# Substitutions in a nanobody against a Ruminococcus DUF3006 protein

The nanobody covers a surface built mostly from β-strands on a DUF3006 family protein from Ruminococcus. Aliphatic and aromatic side chains lie there beside a stretch of backbone open to hydrogen bonding.

Target: MIIIDRFEGSLAVLETDDGMINVERSLLPENAAEGDVLVYDGSWTVDTTATEQRRERTRKRLKRLLNKTDKRGKND

Starting nanobody: EVQLVESGGGLVQPGGSLRLSCAASGFTGFFPGMAWYRQAPGKGRELVAGIVLFSGTNYADSVKGRFTISRDNAKNTLYLQMNSLRPEDTAVYYCAASSFWTTPREVIYDYWGQGTLVTVSS

Modelled complex:
């Protein structure tokens, strides 16, 4: 899974299974945002299904933290 | 500061083997591309083998079946196993790395080692 971690000037920092890589921001879709899941198949595209699934998991984790006093691990 | 340091070069007889290593320091990310280049006396620098994220490995025709490129991603270390060496393999071998993604067809290597000499001589 490849995820946009952050933007740094002309570069996007992507999280990959092997580590963080830099990609020229101009190679990514113009509407790509931090937290988007990407796929490379000759060009970079946003995987909207995976992006929404990841955002849903994050929303659920945050909701559990706000509704409980339990000590829970964190995120990715 | 990023540094690439090659080791493992030396003098070897034809038919022999050598294993080159390239250790990277000063870089906390993952190199999306790494490669070995070589330069024989009086000739230009040429690609020997490369590893590129999402594209796998590639080799110059002159070394296919004899050389094997590999990397240890946890250590940012690149290797070249050279078997069945011939006098025409004599060259300075350079480790190269790309600190950012480009297309697989045109990898831009922005870091280079100082080189390690391989001499194949009878």
């Amino acid at each position: 899974m490849i995820i946009i971690d952050r933007f740094e000037g002309s570069l996007a920092v992507l999280e990959t299974d092997d580590g963080m890589i830099n990609v020229e921001r101009s190679l990514l879709p113009e509407n790509a945002a931090e937290g988007d899941v990407l796929v490379y198949d000759g060009s970079w595209t946003v995987d909207t299904t995976a992006t929404e699934q990841r955002r849903e998991r994050t929303r659920k984790r945050l909701k559990r933290l706000l509704n409980k006093t339990d000590k829970r691990g964190k995120n990715d | 500061e990023v540094q690439l340091v090659e080791s493992g070069g030396g003098l070897v007889q034809p038919g022999g083997s050598l294993r080159l290593s390239c250790a990277a320091s000063g870089f906390t990310g993952f190199f999306p591309g790494m490669a070995w280049y070589r330069q024989a006396p009086g000739k230009g620098r040429e690609l020997v083998a490369g590893i590129v994220l999402f594209s796998g490995t590639n080799y110059a025709d002159s070394v296919k079946g004899r050389f094997t490129i590999s990397r240890d991603n946890a250590k940012n270390t690149l290797y070249l196993q050279m078997n069945s060496l011939r006098p025409e393999d004599t060259a300075v071998y350079y480790c190269a790395a790309s600190s950012f993604w480009t297309t697989p067809r045109e990898v831009i290597y922005d870091y280079w080692g100082q080189g390690t000499l391989v001499t194949v001589s009878s």

All the structures here are computed, and every effect is judged from a predicted interface, with nothing measured. Numbering is sequential along each chain and follows no antibody scheme. Each round alters the parent sequence, the best design up to that point, and is compared with it.

## Round 1: S55A and E106S

The nanobody takes S55A in CDR2 and E106S in CDR3, where neither original residue has a steady target contact. The pair ranks higher and becomes the parent sequence.

A55 now rests against target Y40, while S106 finds no partner. Nanobody P32, F54 and N73 gain packing on target I21, T16 and D18 respectively, though nanobody F30 loses target G19 and its backbone hydrogen bond to M20. The added packing may explain the gain, but neither substitution is tested alone.

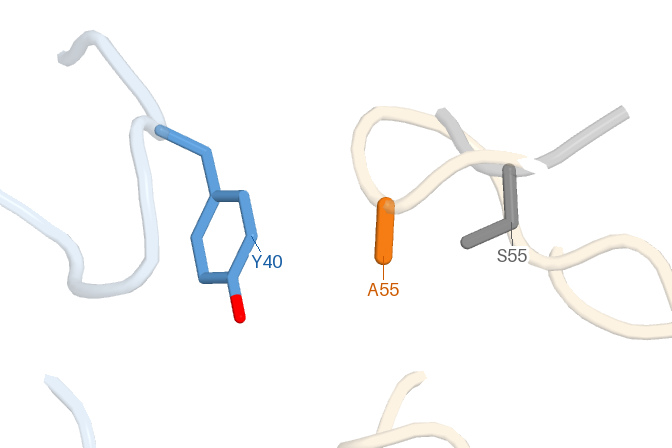
S55A beside target Y40, with the old side chain gray, the new one orange and the target blue. Each close-up shows one of several predicted models, with close polar atoms joined by dashes; the text follows the consensus of the predictions, so the two can differ.

## Round 2: L53N

L53N puts an amide in place of a CDR2 leucine that lies against target I21. The modelled interaction gets weaker, so leucine stays. N53 only grazes target D18, and nanobody F100 loses target L11. A polar group is probably a poor partner for the hydrocarbon side chain of I21.

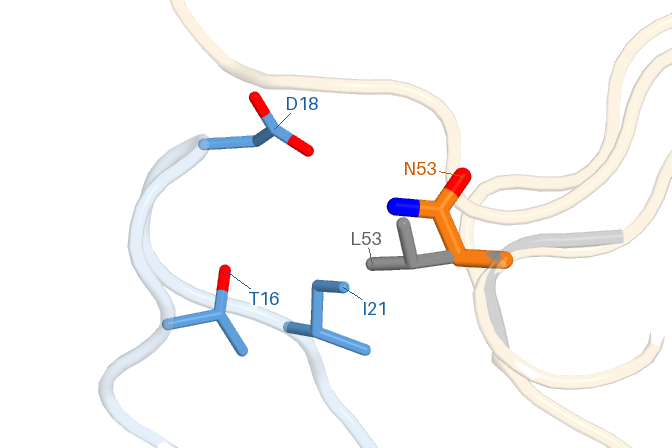
L53N with target T16, D18 and I21.

## Round 3: W101Y

W101Y shrinks a CDR3 aromatic that touches target I21, V23, L27, Y40 and W44 and makes a backbone hydrogen bond with N22. By the model, the variant is far less likely to bind, and it is dropped. No reliable pose emerges, perhaps because tyrosine's single ring cannot cover the hydrophobic patch as the indole does.

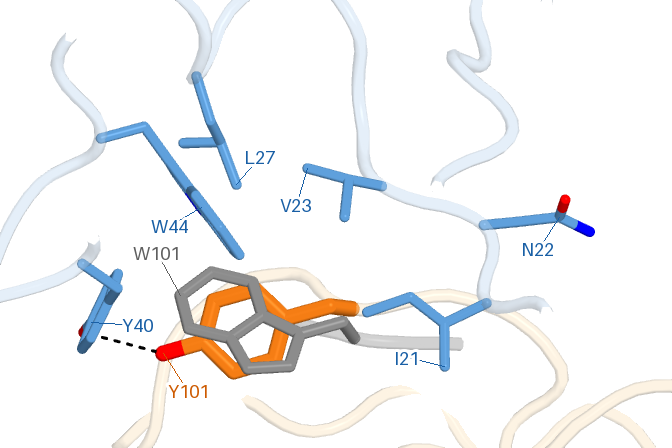
W101Y among target I21, N22, V23, L27, Y40 and W44.

## Round 4: F54N and S99A

F54N replaces a CDR2 ring that contacts target I2, T16, Y40 and W44, and S99A changes a CDR3 serine that just brushes target N22. Together they rank far lower and are discarded. The model cannot place this variant with confidence. Losing the ring is the likelier cause, although the two effects are not separated.

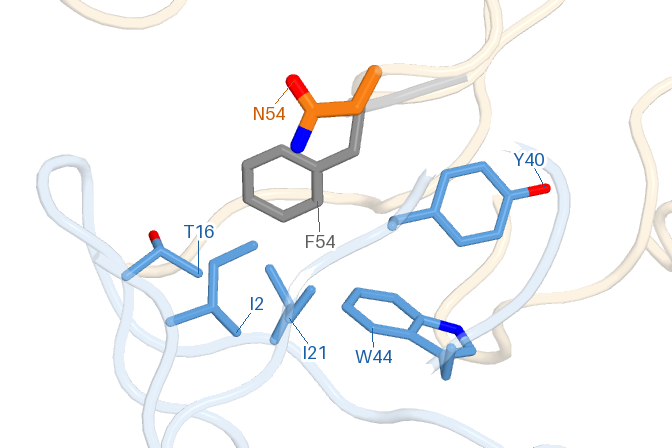
F54N with target I2, T16, I21, Y40 and W44.

## Round 5: F100L

In CDR3, F100L exchanges a ring lying on target L11 and N22 for a branched aliphatic chain. This is predicted to strengthen binding and is carried forward. L100 gives up target L11, keeps N22 and adds V23 and E24. The smaller side chain seems to fit more closely along the strand that nanobody W101 already holds.

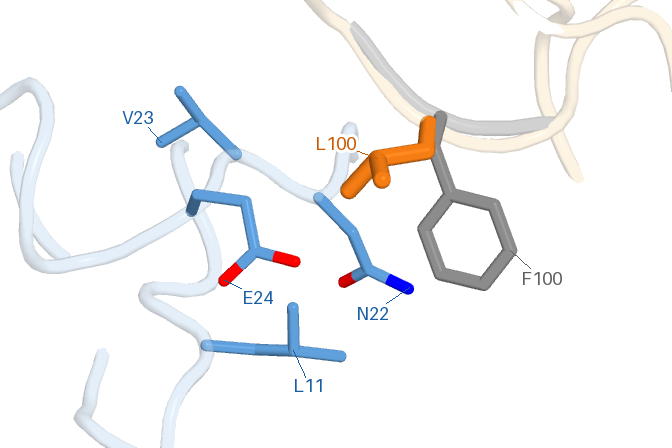
F100L with target L11, N22, V23 and E24.

## Round 6: P32L and W101V

P32L alters a CDR1 proline touching target I21, while W101V takes the indole off the patch around target V23, Y40 and W44. The combination is predicted to be very harmful and is not kept. There is no dependable pose to inspect. Valine is probably too short to span the patch, and losing proline may also loosen CDR1.

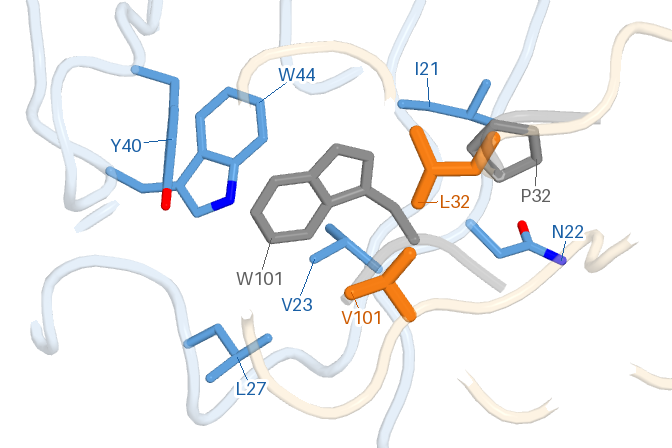
W101V and P32L laid onto the earlier design's pose, near target I21, V23, Y40 and W44.

## Round 7: F30M and L53P

F30M changes the CDR1 residue covering target D18 and I21, and L53P removes the leucine that also meets I21. The modelled interaction gets much weaker, and the parent sequence stands.

M30 keeps both contacts and adds a backbone hydrogen bond to target M20, but P53 has no steady partner. CDR3 gains contacts with target L11 and E24, including another backbone bond, without rescuing the design. Proline may cost both packing and loop shape, though its effect is not isolated.

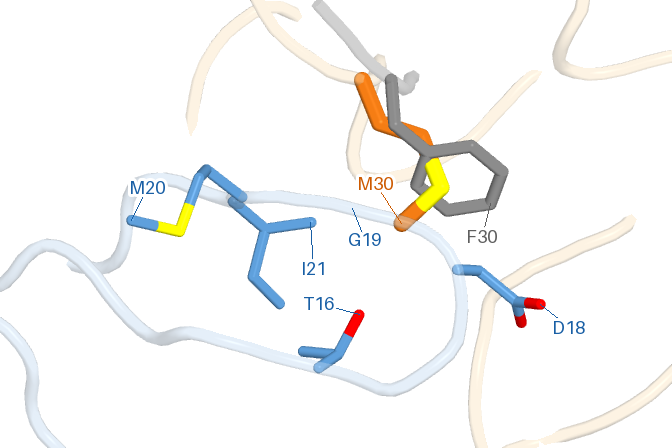
F30M with target T16, D18, G19, M20 and I21.

## Round 8: S99G and W101Y

S99G removes a side chain in glancing contact with target N22, and W101Y replaces the indole on the target's hydrophobic patch. This variant ranks far lower and is set aside. Its placement is uncertain, and any flexibility that glycine gives CDR3 apparently fails to make up for the smaller ring.

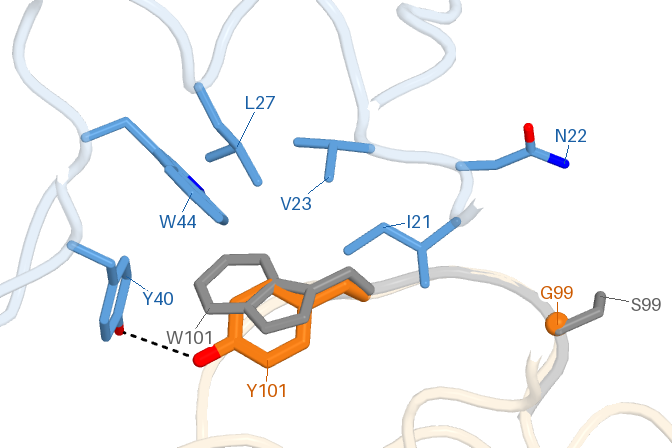
W101Y and S99G near target I21, N22, V23, Y40 and W44.

## Round 9: L100Q

L100Q puts a polar amide where leucine runs along target N22, V23 and E24. Predicted binding weakens sharply, so L100 remains. The model finds no convincing pose. Since glutamine is roughly as large as leucine, the position seems to need nonpolar character, even with polar target residues nearby.

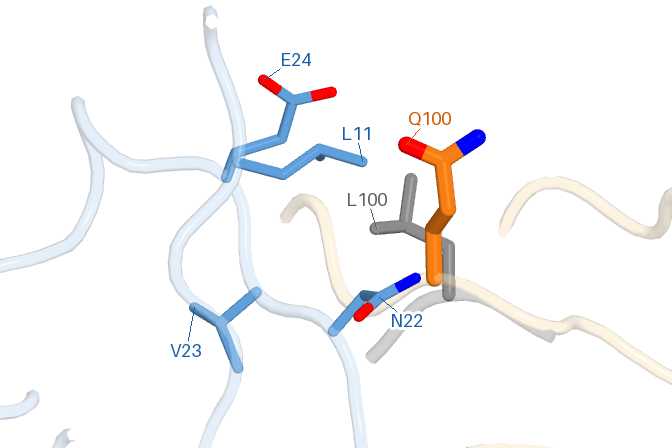
L100Q with target L11, N22, V23 and E24.

## Round 10: L53Y and W101E

L53Y enlarges the residue against target I21, and W101E puts an acid in place of the indole that reaches target V23, L27 and W44. The model makes this pair far less likely to bind, and neither is retained. No trustworthy pose results. Burying a carboxylate among nonpolar groups should be costly, while the tyrosine's share is unknown.

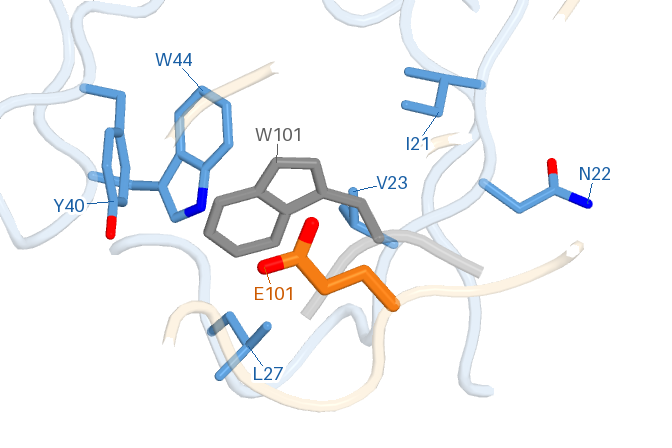
W101E among target I21, N22, V23, L27, Y40 and W44.

## Round 11: F54W and W101R

F54W and W101R change the two nanobody aromatics that share target Y40 and W44. The result ranks far below the parent sequence, which is kept. Without a settled pose the cause is open: arginine brings charge to a hydrophobic surface, and a larger ring at 54 may crowd it.

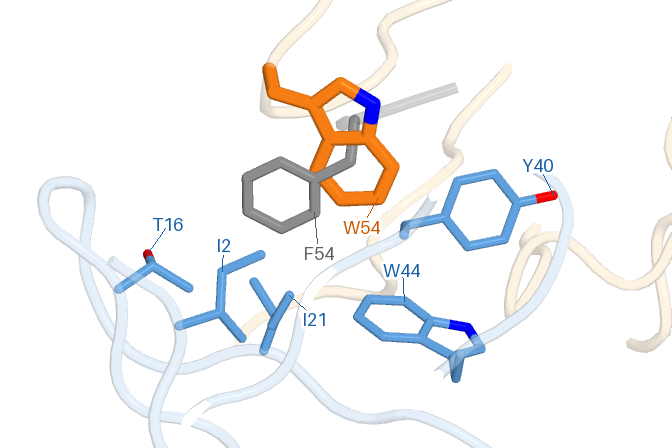
F54W with target I2, T16, I21, Y40 and W44.

## Round 12: W101E

W101E now comes alone, removing the ring system that spans target I21, V23, L27, Y40 and W44. It is predicted to be severely harmful and is rejected. The nanobody again has no reliable placement, so glutamate does this even with L53 intact, presumably through lost packing and an unsuitable charge.

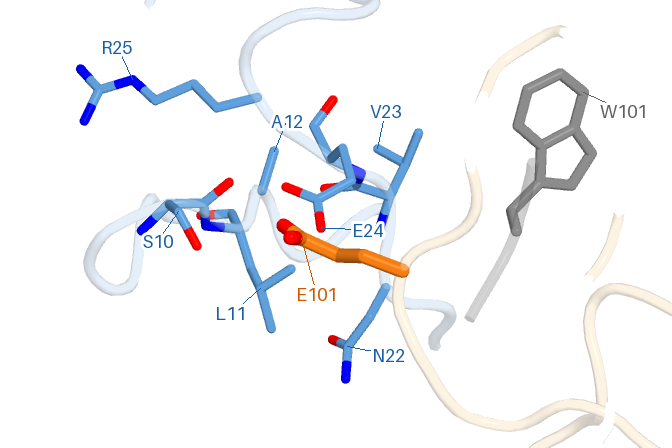
W101E laid onto the earlier design's pose, near target L11, N22, V23 and E24.

## Round 13: W101Y

W101Y is tried alone on the parent sequence carrying L100, where tryptophan still covers the patch around target V23. The modelled interaction becomes much weaker, and tryptophan stays. With the pose again unresolved, the neighboring leucine appears to make tyrosine no more acceptable.

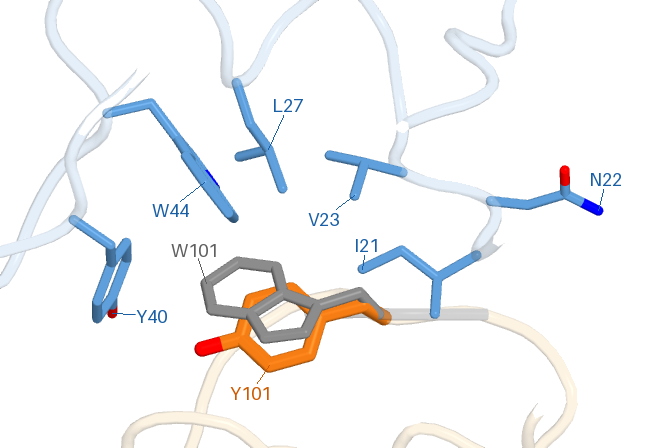
W101Y with target I21, N22, V23, L27, Y40 and W44.

## Round 14: F30L and W101Y

F30L replaces the ring on target D18 and I21, and W101Y replaces the indole that also touches I21 and the patch beyond. The pair ranks far lower and is dropped.

L30 keeps its predecessor's contacts, adding target G19 and a backbone bond to M20. Y101 retains most of the patch and gains hydrogen bonds to target E24 and Y40. However, nanobody positions 32, 53 and 101 all lose target I21, which suggests that extra hydrogen bonds cannot replace that packing.

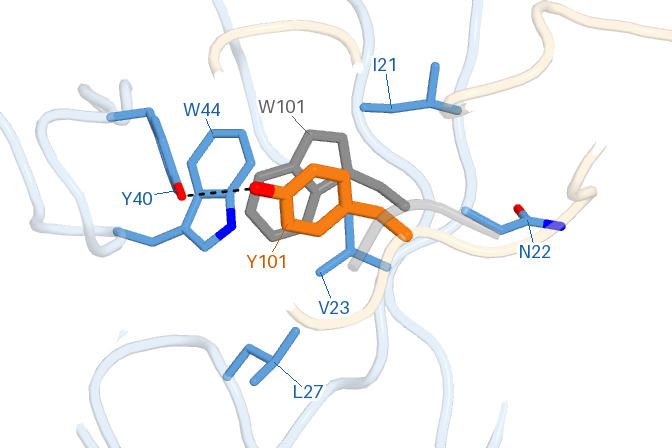
W101Y beside target I21, N22, V23, L27, Y40 and W44.

## Round 15: G29F

G29F adds an aromatic ring to CDR1 at a glycine with no steady target contact. The variant is more likely to bind, by the model, and becomes the parent sequence.

F29 lies across target V13, M20, I21 and N22, and nanobody F30 regains target G19 and the backbone bond to M20. The ring probably buries additional nonpolar surface while steadying the loop against the strand.

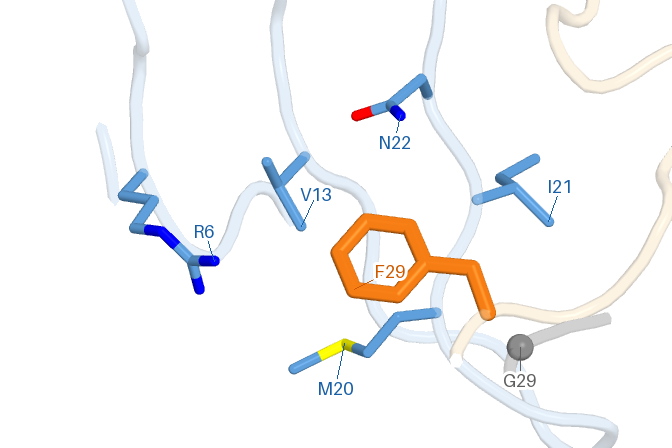
G29F with target R6, V13, M20, I21 and N22.

## Round 16: F30H and W101P

F30H and W101P alter two residues that flank target I21 and bond to the backbone of M20 and N22 respectively. They are predicted to weaken binding greatly and are not adopted. No credible pose is found. Proline lacks both the indole and a backbone NH, a plausible cause, though histidine may contribute.

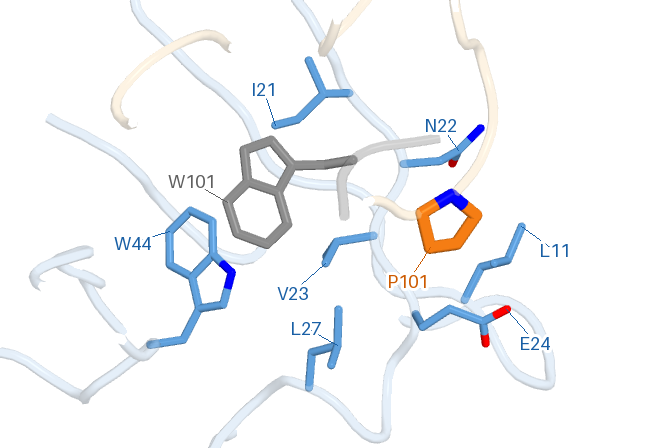
W101P laid onto the earlier design's pose, near target I21, N22, V23, L27 and W44.

## Round 17: F30L and L100I

F30L changes the residue over target D18, G19 and I21, and L100I shifts the branch point of the side chain on target N22, V23 and E24. The pair is predicted to be harmless but no improvement, so the parent sequence stands.

L30 loses target G19 but keeps the backbone bond to M20, I100 trades target E24 for L11, and nanobody L53 slips off target I21. These hydrophobic replacements seem tolerated, at least together.

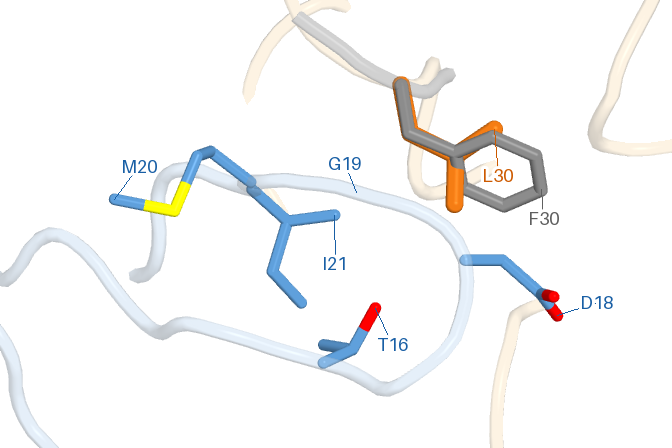
F30L with target T16, D18, G19, M20 and I21.

## Round 18: W101Y

W101Y is made with F29 in place, the tryptophan still touching target I21, V23, L27, Y40 and W44. It ranks far lower and is discarded.

Y101 keeps the backbone bond to target N22 but misses I21 and L27. Nanobody F54 and N73 lose packing on target T16 and D18 respectively, while nanobody P104 picks up target Y40. The smaller ring again appears to fill the site incompletely.

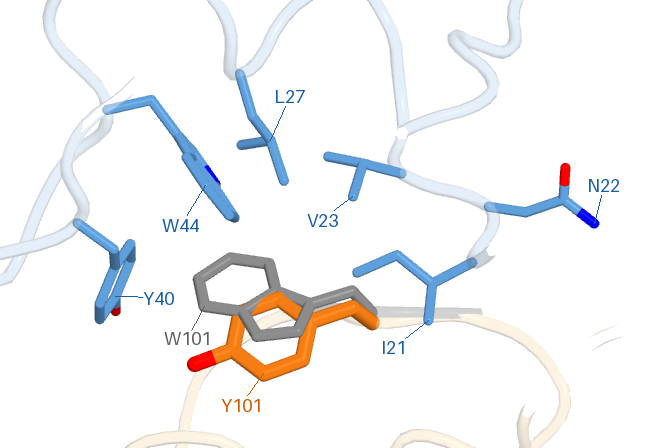
W101Y against target I21, N22, V23, L27, Y40 and W44.

## The best design and what the target wants

The best design is that of round 15, carrying G29F, S55A, F100L and E106S. It ranks far above the start, and its predicted interface is moderately confident.

Final nanobody: EVQLVESGGGLVQPGGSLRLSCAASGFTFFFPGMAWYRQAPGKGRELVAGIVLFAGTNYADSVKGRFTISRDNAKNTLYLQMNSLRPEDTAVYYCAASSLWTTPRSVIYDYWGQGTLVTVSS

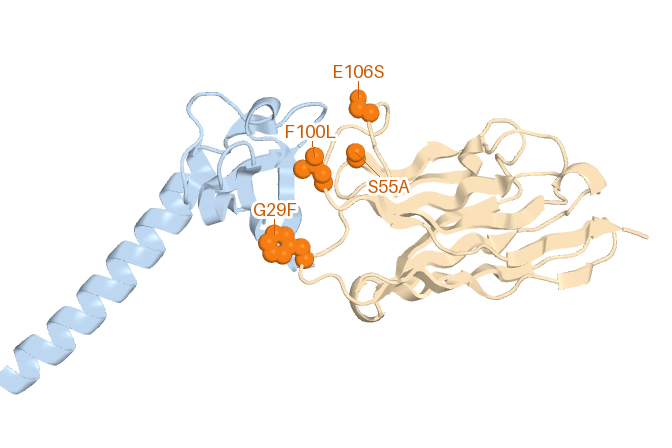
The final complex, with the target pale blue, the nanobody pale orange and side chains that differ from the start as orange spheres.

The predictions favor a binder that surrounds target I21 with nonpolar side chains, covers target Y40 and W44, and pairs with the backbone of target M20 and N22, here through nanobody positions 30 and 101.

On the nanobody, they favor tryptophan at 101 most clearly, along with phenylalanine at 29, leucine at 53 and a branched hydrophobic residue at 100. F54, P32 and a hydrophobic residue at 30 complete the interface, though these positions are only changed in pairs. The substitutions to avoid, by the model, are polar amides at 53 or 100, probably also at 54, and smaller or charged residues at 101, even one as similar as tyrosine.